The target was a type II toxin-antitoxin system VapC family toxin from Treponema sp.

Target sequence: MKYLVDSQTVIDFFNGKTELLHLFDDTENIYISAMSVGVLYEKVLCADDSEKKIKICKDFCQFLNVLPVDEAVAEKYAELKNIYESVDSALLWLCATAIVNDLVLVSSNPETSKVKETVSKKF

Starting minibinder sequence: MKDLSEEEVSEIFESFMRIVGRRLDQLIEEDMRKNGLSGEEIERQREEFTQKAAETFISIQLYLFQ

Predicted complex (target, then binder):
């Protein structure tokens, strides 16, 4: 299995969510969208010692496969947004990334189940 | 900050290091195809990457979740 994780899944992993520990033992590689990396950076920029925390996040990201938001993902996003107008756009960008790259989206966002084209694991 | 037991931290660390190991194997395989790395260079790269990962984990535990 190849998993795409979002920023909250990364946070929950380091906070010891047991389901994630089991899930990731059964994976080949972990992927993260550049958009989700941006969300991680955003979260630490508001904190004390933000320069240090950004460096830690950068070091961490080198151990994952960081995926770009390219034209194929953008086209897929537009198709999904046209179908699922009420679903949060940030989630649809993640769904588009997972679909284009043949990944299983691992997310705690309950709206993931609404996007039928996305293979997802809820925890 | 979540209150994690020593056992819980150890479990997260071991899971993280397995993820790192798979990523490292992927990176070494790519470099071998492109550059023909020696066994000595592969071993050095494994050691450096593994050390960096352990240091990064410690930094995450100490600074990101305080």
């Amino acid at each position: 299995m190849k998993y795409l994780v979002d920023s909250q899944t990364v946070i929950d992993f380091f906070n010891g969510k047991t389901e994630l520990l089991h899930l990731f033992d059964d994976t080949e590689n972990i992927y993260i969208s550049a958009m989700s990396v941006g969300v991680l950076y955003e979260k630490v920029l508001c904190a004390d010692d933000s320069e240090k925390k950004i460096k830690i996040c950068k070091d961490f990201c080198q151990f994952l496969n960081v995926l770009p938001v390219d034209e194929a993902v953008a086209e897929k996003y537009a198709e999904l947004k046209n179908i699922y107008e009420s679903v949060d756009s940030a989630l649809l960008w993640l769904c588009a990334t997972a679909i284009v790259n043949d990944l299983v989206l691992v997310s705690s966002n309950p709206e993931t189940s609404k996007v039928k084209e996305t293979v997802s694991k809820k925890f | 900050m979540k209150d994690l037991s020593e056992e819980e931290v150890s479990e997260i660390f071991e899971s993280f290091m397995r993820i790192v190991g798979r990523r490292l194997d992927q990176l070494i395989e790519e470099d071998m195809r492109k550059n023909g790395l020696s066994g000595e260079e592969i071993e050095r790269q494994r050691e450096e990457f593994t050390q960096k990962a352990a240091e990064t984990f410690i930094s995450i535990q100490l600074y990101l979740f305080q």

All structures and binding effects described here were computed rather than measured.

## Variant 1: positions 2, 16, 26 and 49

Changing binder Lys2 to Glu, Phe16 to Val, Gln26 to Asn and Phe49 to Trp was predicted to leave the binder far less able to bind. No reliable complex emerged. In the binder's first helix, Phe16 had nestled among target Phe13, Phe14, Phe60 and Phe63, an aromatic cluster that valine was probably too small to span, although the other substitutions may have contributed. The starting sequence remained the working design.

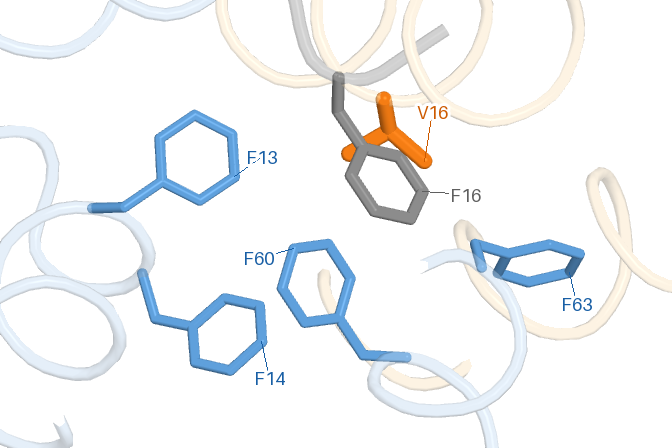
Binder Phe16 to Val, with the old side chain in gray, the new one in orange, and target Phe13, Phe14, Phe60 and Phe63 in blue. Dashes in these pictures mark polar contacts in a single prediction; the text goes by what most predictions agree on, which may be fewer bonds.

## Variant 2: positions 49, 52, 53 and 59

When Phe49 to Leu, Lys52 to Glu, Ala53 to Val and Ser59 to Asp were applied to the binder's second helix, contact with the target was expected to weaken greatly. The variant could not be placed with confidence and was dropped. Binder Phe49, Lys52 and Ala53 had all touched target Phe63, and the lysine had formed a salt bridge with target Asp59. Glutamate may have turned that attraction into repulsion.

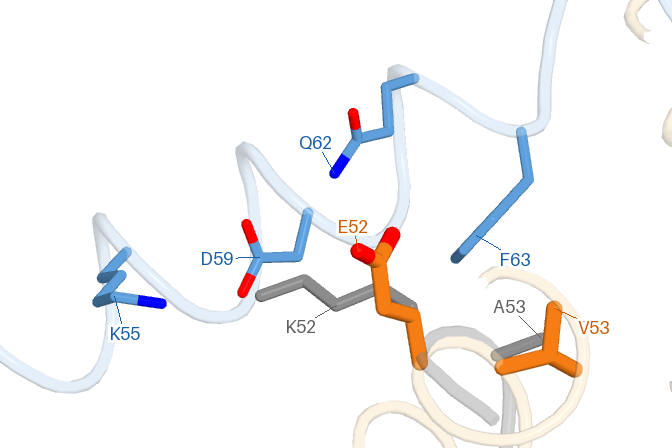
Binder Lys52 to Glu and Ala53 to Val, with target Lys55, Asp59, Gln62 and Phe63.

## Variant 3: positions 2, 12, 15 and 63

With the working design as the baseline, binder Lys2 to Tyr, Ile12 to Phe, Ser15 to Val and Tyr63 to Trp lowered predicted affinity. Unlike isoleucine, binder Phe12 missed target Phe14 and reached Lys17 and Thr18 instead. Binder Trp63 still lay against target Ile56 but lacked the tyrosine's hydrogen bond to target Lys52. Either loss could have mattered, whereas binder positions 2 and 15 kept their partners. None of the substitutions was retained.

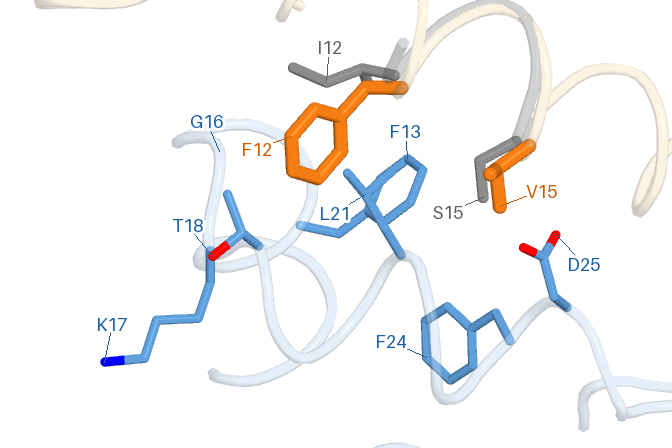
Binder Ile12 to Phe and Ser15 to Val, with target residues including Phe13, Gly16, Lys17, Thr18 and Leu21.

## Variant 4: positions 4, 16, 23 and 60

The variant carrying Leu4 to Ile, Phe16 to Arg, Arg23 to Glu and Ile60 to Val was predicted to perform far worse against the target than the working design. It found no convincing binding mode and was discarded. Arginine at binder position 16 would have put a charge among the target's phenylalanines, where burial is costly. Charge reversal at binder position 23 may also have disturbed packing against target Phe63 and Leu64 and a hydrogen bond to Asn65.

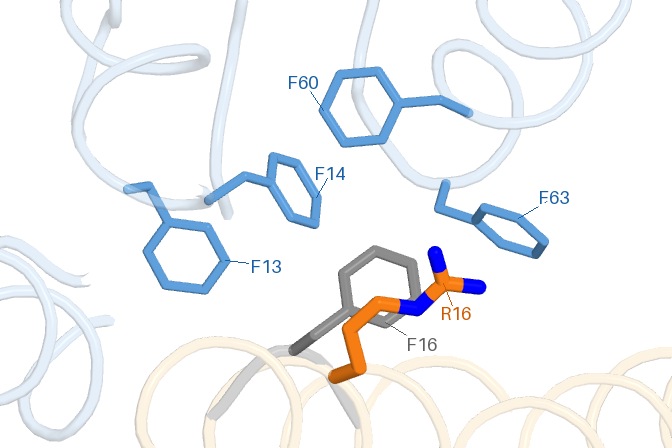
Binder Phe16 to Arg, laid onto the earlier design's pose, with target Phe13, Phe14, Phe60 and Phe63.

## Variant 5: positions 4, 11, 23 and 63

When binder Leu4 to Glu, Glu11 to His, Arg23 to Leu and Tyr63 to Val were modeled, the complex was severely destabilized and its geometry became uncertain. Binder Arg23 and Tyr63 had hydrogen-bonded to target Asn65 and Lys52, respectively. Their nonpolar replacements could not do so, which offered one possible explanation. The working design stood.

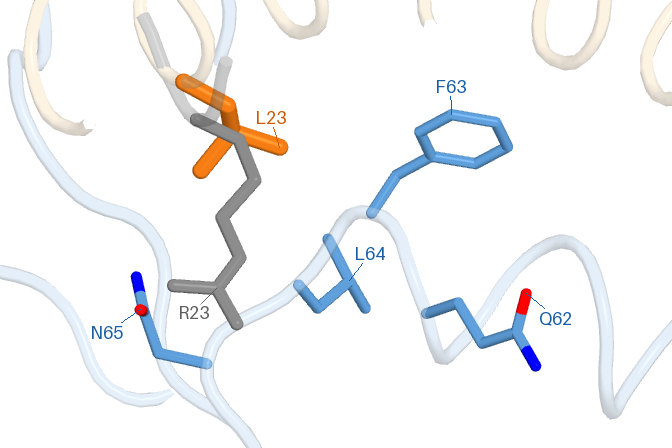
Binder Arg23 to Leu, with target Gln62, Phe63, Leu64 and Asn65.

## Variant 6: positions 1, 20, 22 and 52

When binder Met1 to Ser, Val20 to Ala, Arg22 to Lys and Lys52 to Leu were introduced, the predicted complex was tighter. Binder Arg22 had hydrogen-bonded to the backbone of target Thr27; lysine also reached the backbones of Phe24 and Asp25, and its own main chain bonded to target Asn29. A compact ammonium group is well suited to such a gathering of carbonyl oxygens.

Binder Leu52 gave up the salt bridge to target Asp59 but kept the packing against Asp59 and Phe63, and it removed a positive charge from beside target Lys55. Binder Ala20 still touched target Phe63, binder Arg23 gained a hydrogen bond to the backbone of target Gln62, and the new serine made no lasting contact. No single substitution could be credited, and all four entered the working design.

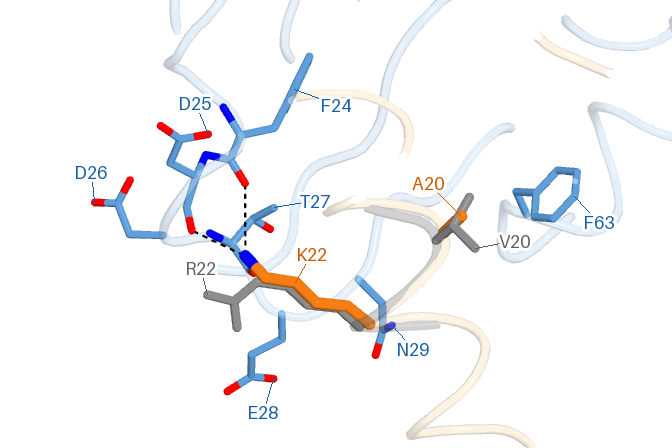
Binder Arg22 to Lys and Val20 to Ala, with target Phe24 through Asn29 and Phe63.

## Variant 7: position 60

Ile60 to Phe was predicted to leave the binder far less able to bind. In the second helix, the isoleucine had rested against target Phe14 and Phe60. The ring kept both and added target Ile56, while binder Arg18 gained hydrogen bonds to target Leu21 and His22. These contacts did not explain the decline, though the larger side chain may have fitted poorly among its neighbors. Isoleucine stayed.

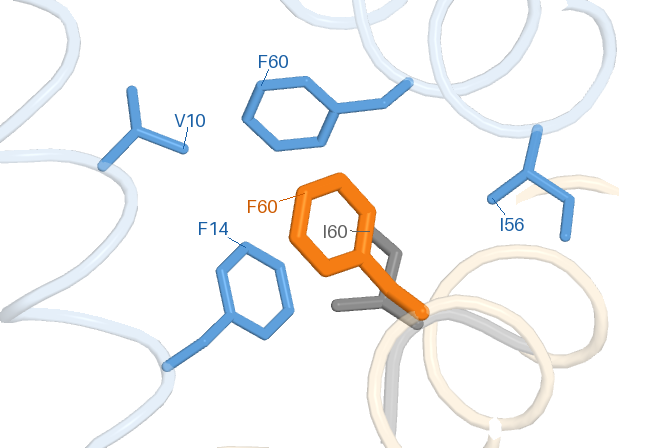
Binder Ile60 to Phe, with target Val10, Phe14, Ile56 and Phe60.

## Variant 8: positions 4, 23, 26 and 52

With binder Leu4 to Glu, Arg23 to Leu, Gln26 to Val and Leu52 to Met applied, contact with the target was expected to weaken sharply. No trustworthy arrangement of the chains was found. Binder Arg23 and Gln26, a helical turn apart, had both hydrogen-bonded to target Asn65, so hydrocarbon side chains plausibly left that amide without a partner. The variant was set aside.

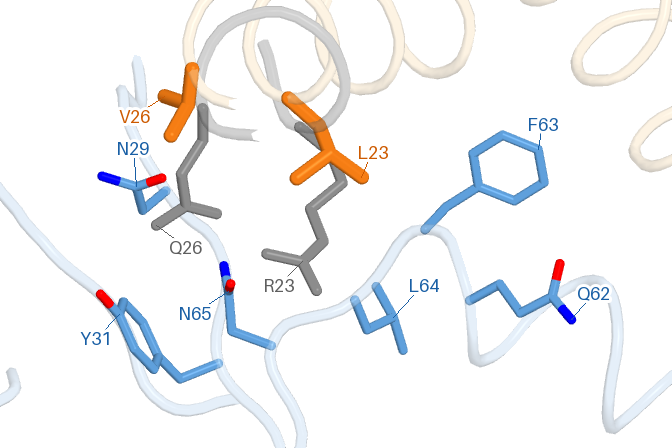
Binder Arg23 to Leu and Gln26 to Val, with target Asn29, Tyr31 and Gln62 through Asn65.

## Variant 9: positions 4, 16, 23 and 65

Relative to the working design, binder Leu4 to His, Phe16 to Leu, Arg23 to Tyr and Phe65 to Thr greatly lowered computed affinity. The binder's placement was unresolved. Its Phe16 and Phe65 had both lain against target Phe14, and losing both rings probably thinned the hydrophobic interface, though this could not be separated from the loss of the arginine. Nothing was carried forward.

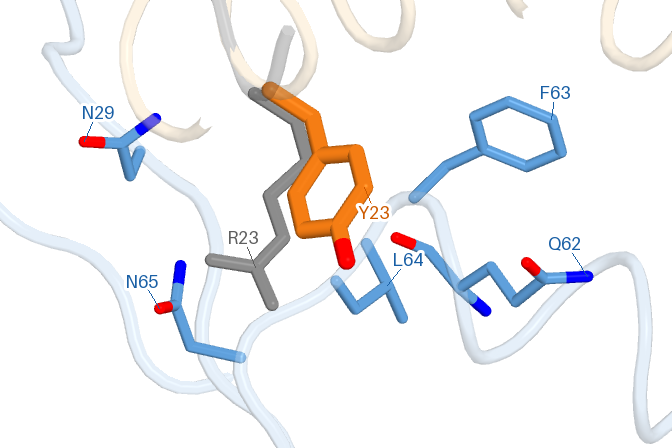
Binder Arg23 to Tyr, laid onto the earlier design's pose, with target Asn29 and Gln62 through Asn65.

## Variant 10: position 12

Against the target, the Ile12 to Arg variant was predicted to perform worse than the working design. The arginine hydrogen-bonded to the backbones of target Phe13, Gly16 and Lys17 but lost the isoleucine's contact with target Phe14. Further along the first helix, binder Ser15, Phe16 and Ile19 all lost their packing against target Phe13. The new polar bonds apparently did not repay the lost packing, and the substitution was not kept.

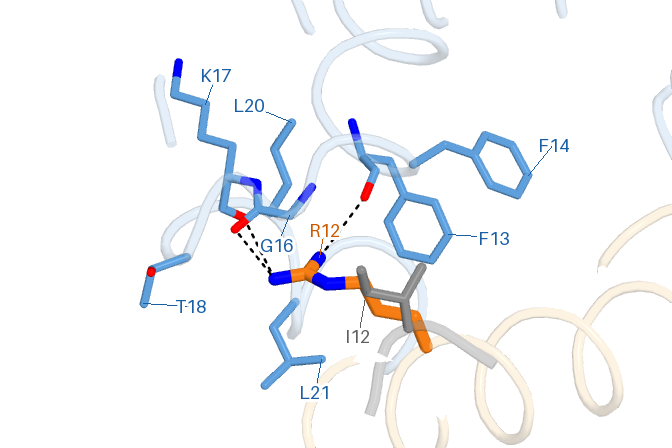
Binder Ile12 to Arg, with target residues including Phe13, Phe14, Gly16, Lys17 and Leu21.

## Variant 11: positions 23, 26, 60 and 63

When binder Arg23 to Thr, Gln26 to Lys, Ile60 to Leu and Tyr63 to Asn were modeled, the complex was strongly destabilized. With no dependable structure, the cause could only be inferred: threonine was probably too short to replace the arginine's bonds to target Gln62 and Asn65, and asparagine offered target Ile56 less nonpolar surface than tyrosine had. The working design was unchanged.

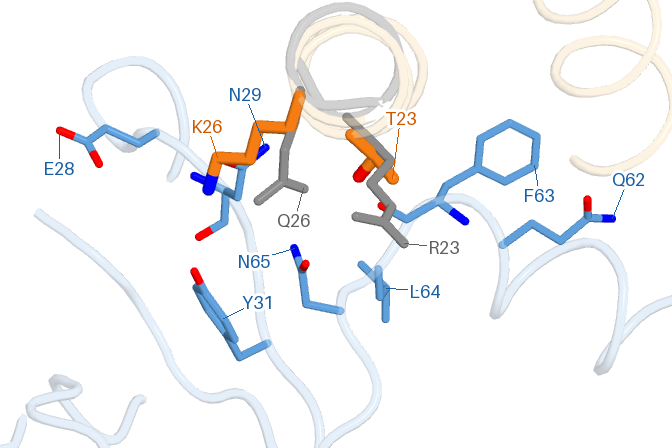
Binder Arg23 to Thr and Gln26 to Lys, laid onto the earlier design's pose, with target residues including Asn29, Gln62, Phe63 and Asn65.

## Variant 12: position 19

When binder Ile19 to Trp was introduced, the predicted complex was much weaker. From the first helix, the isoleucine had fitted against target Phe13, Phe24 and Ile30. Tryptophan lost target Phe13 and extended to Phe63 and Leu64. Meanwhile binder Leu4 parted from target Asn15, and binder Ile12 from target Phe14 and Gly16. The bulky indole seemed to have shifted the binder's N-terminal portion out of place, and it was not retained.

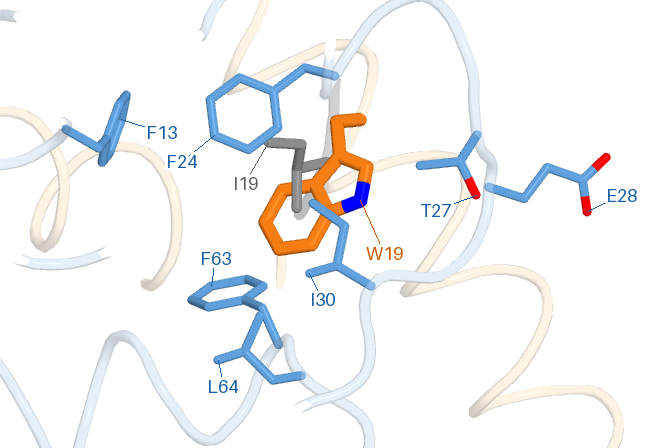
Binder Ile19 to Trp, with target residues including Phe13, Phe24, Ile30, Phe63 and Leu64.

## Variant 13: positions 12, 31, 61 and 63

Ile12 to Val, Asp31 to Glu, Gln61 to Arg and Tyr63 to Leu were together predicted to leave the binder better able to bind. Binder Leu63 gave up the tyrosine's hydrogen bond to target Lys52 and settled against target Val44, Lys53 and Ile56. Binder Arg61 preserved the glutamine's bond to the backbone of target Phe14 and also packed against that residue. Nearby, binder Ile60 gained target Ile56, and binder Leu64 exchanged target Lys53 for Ile11 and Phe14.

Binder Val12 kept the isoleucine's partners except target Gly16, and binder Glu31 made no persistent contact. Closer hydrophobic seating of the end of the second helix was therefore a likely explanation, although no substitution was tested alone. This variant became the working design.

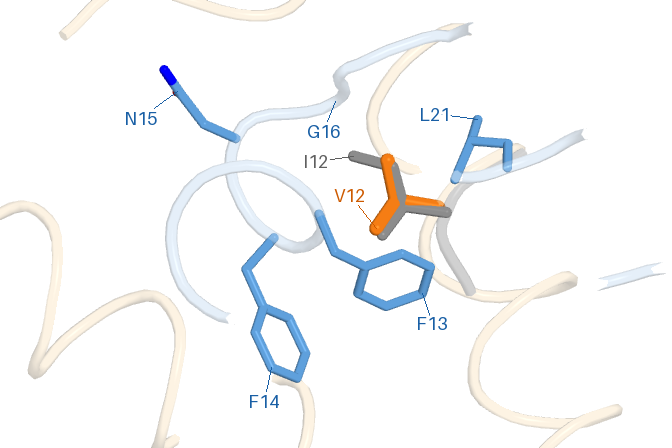
Binder Ile12 to Val, with target Phe13 through Gly16 and Leu21.

## Variant 14: positions 18, 22, 49 and 61

Once binder Arg18 to Lys, Lys22 to Phe, Phe49 to Val and Arg61 to Leu were applied, contact with the target was expected to weaken greatly. The variant had no well-defined position on the target and was dropped. Phenylalanine could not donate the lysine's hydrogen bonds to the backbones of target Asp25 and Thr27, and shortening binder residue 18 may have strained its salt bridge to target Asp25.

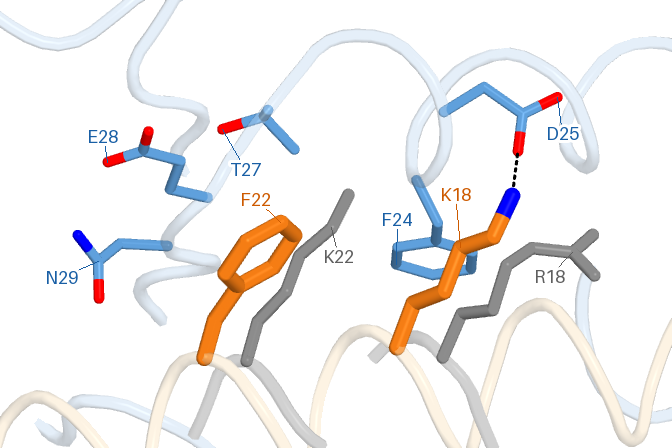
Binder Lys22 to Phe and Arg18 to Lys, with target Phe24, Asp25, Thr27, Glu28 and Asn29.

## Variant 15: position 42

Binder Ile42 to Thr kept predicted affinity at about the level of the working design. Neither side chain made sustained contact with the target from this part of the second helix, which probably explained why the change in polarity mattered little. Isoleucine was kept.

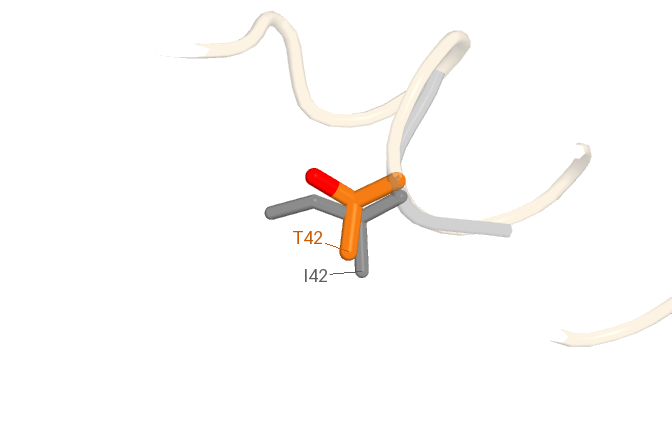
Binder Ile42 to Thr, with no target residue near enough to be drawn.

## Variant 16: positions 11, 20, 59 and 60

The variant with Glu11 to Val, Ala20 to Tyr, Ser59 to Met and Ile60 to Tyr was computed to perform far worse than the working design. It yielded no credible complex and was discarded. Binder Ala20 had sat against target Phe63 and binder Ser59 against target Ile56, where larger residues may have clashed. Tyrosine at binder position 60 would also have brought a hydroxyl toward the nonpolar target residues Phe14, Ile56 and Phe60.

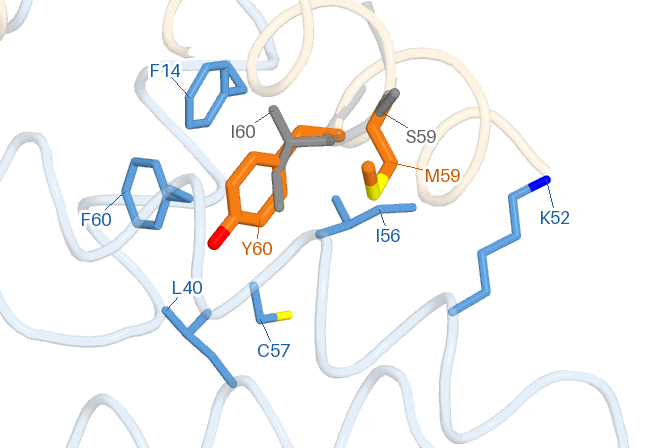
Binder Ile60 to Tyr and Ser59 to Met, laid onto the earlier design's pose, with target residues including Phe14, Ile56, Cys57 and Phe60.

## Variant 17: position 60

When binder Ile60 to Phe was modeled in the current working design, the complex was stabilized. The ring retained target Phe14, Ile56 and Phe60 and also reached Cys57, which it had not done in variant 7. Elsewhere, binder Gln26 gained a hydrogen bond to target Asn29, while binder Val12 lost target Phe14 and Leu21.

The same substitution had been strongly unfavorable before, and only the changes of variant 13 separated the two backgrounds. Leucine in place of tyrosine at binder position 63, a turn away, may have allowed the ring to seat more deeply. The phenylalanine joined the working design.

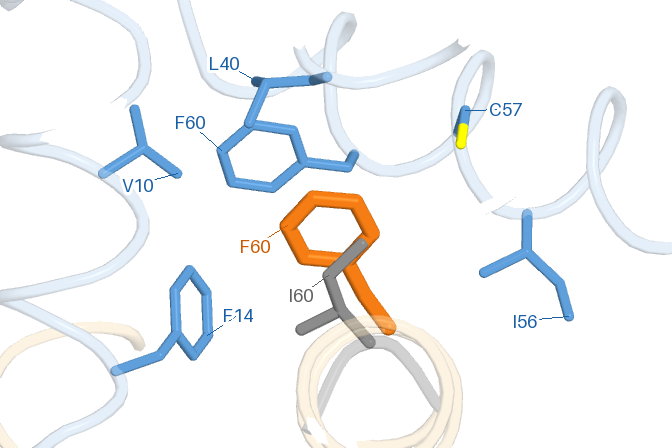
Binder Ile60 to Phe, with target Val10, Phe14, Leu40, Ile56, Cys57 and Phe60.

## Variant 18: position 59

When binder Ser59 to Arg was introduced, the predicted complex was about as tight as before. Both residues leaned on target Ile56, and arginine found no new partner, suggesting that its charged tip remained in solvent. Serine stayed in the working design.

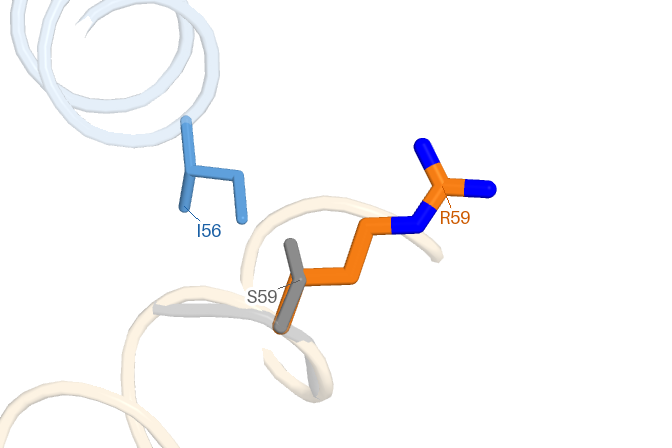
Binder Ser59 to Arg, beside target Ile56.

## Variant 19: positions 4, 22, 23 and 52

Leu4 to Ala, Lys22 to Glu, Arg23 to Leu and Leu52 to Ile were predicted to leave the binder far less able to bind. How the variant would sit remained unclear. Glutamate would have presented a negative charge to the backbone carbonyls of target Phe24, Asp25 and Thr27 and to nearby Glu28, while leucine could not maintain the arginine's bonds to target Gln62 and Asn65. Both effects plausibly contributed, and the variant was not adopted.

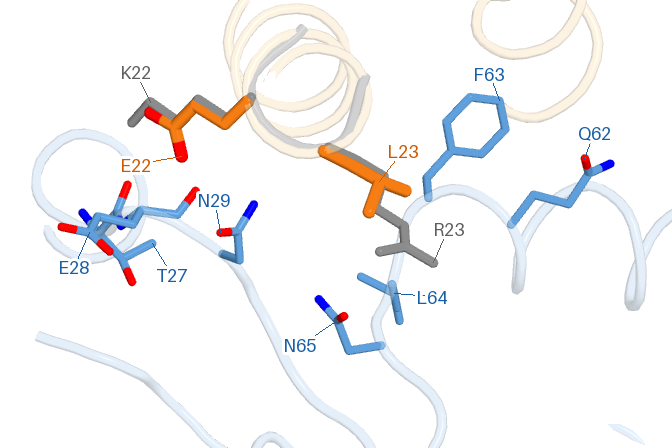
Binder Arg23 to Leu and Lys22 to Glu, laid onto the earlier design's pose, with target Thr27 through Asn29 and Gln62 through Asn65.

## What the target wanted from a binder

The best design was variant 17, predicted to bind far better than the starting minibinder. It combined Met1 to Ser, Ile12 to Val, Val20 to Ala, Arg22 to Lys, Asp31 to Glu, Lys52 to Leu, Ile60 to Phe, Gln61 to Arg and Tyr63 to Leu.

Final sequence: SKDLSEEEVSEVFESFMRIAGKRLDQLIEEEMRKNGLSGEEIERQREEFTQLAAETFISFRLLLFQ

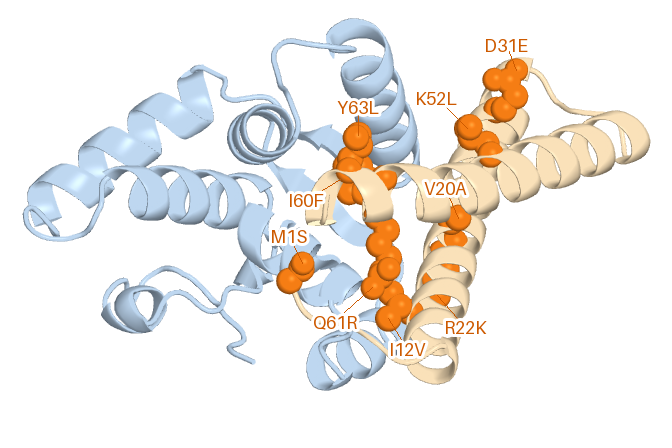
The whole final complex, with the target in pale blue, the binder in pale orange and the side chains that differ from the start as orange spheres.

The predictions favored a closely fitted hydrophobic face over target Phe13, Phe14, Phe60 and Phe63. On the binder, this meant an aromatic Phe16 at the center, modest aliphatic residues at 12 and 19, a small residue at 20, and Phe49 and Leu52 alongside. At the end of the second helix, binder Phe60, Leu63, Leu64 and Phe65 extended the face toward target Ile11, Val44, Ile56 and Cys57, although the ring at 60 was favored only after the substitutions of variant 13.

Along the rim, the predictions favored hydrogen-bond donors: binder Arg18 for target Asp25, binder Lys22 for the target backbone around Thr27, binder Arg23 and Gln26 for target Asn65, and binder Arg61 for the backbone of target Phe14. Every variant that replaced binder Phe16 or Arg23 fared far worse, though always with other substitutions present. Binder positions 42 and 59 each tolerated a single change. The predictions argued against arginine at binder position 12, tryptophan at 19, charge within the aromatic core, and nonpolar or acidic replacements for the donors at the rim.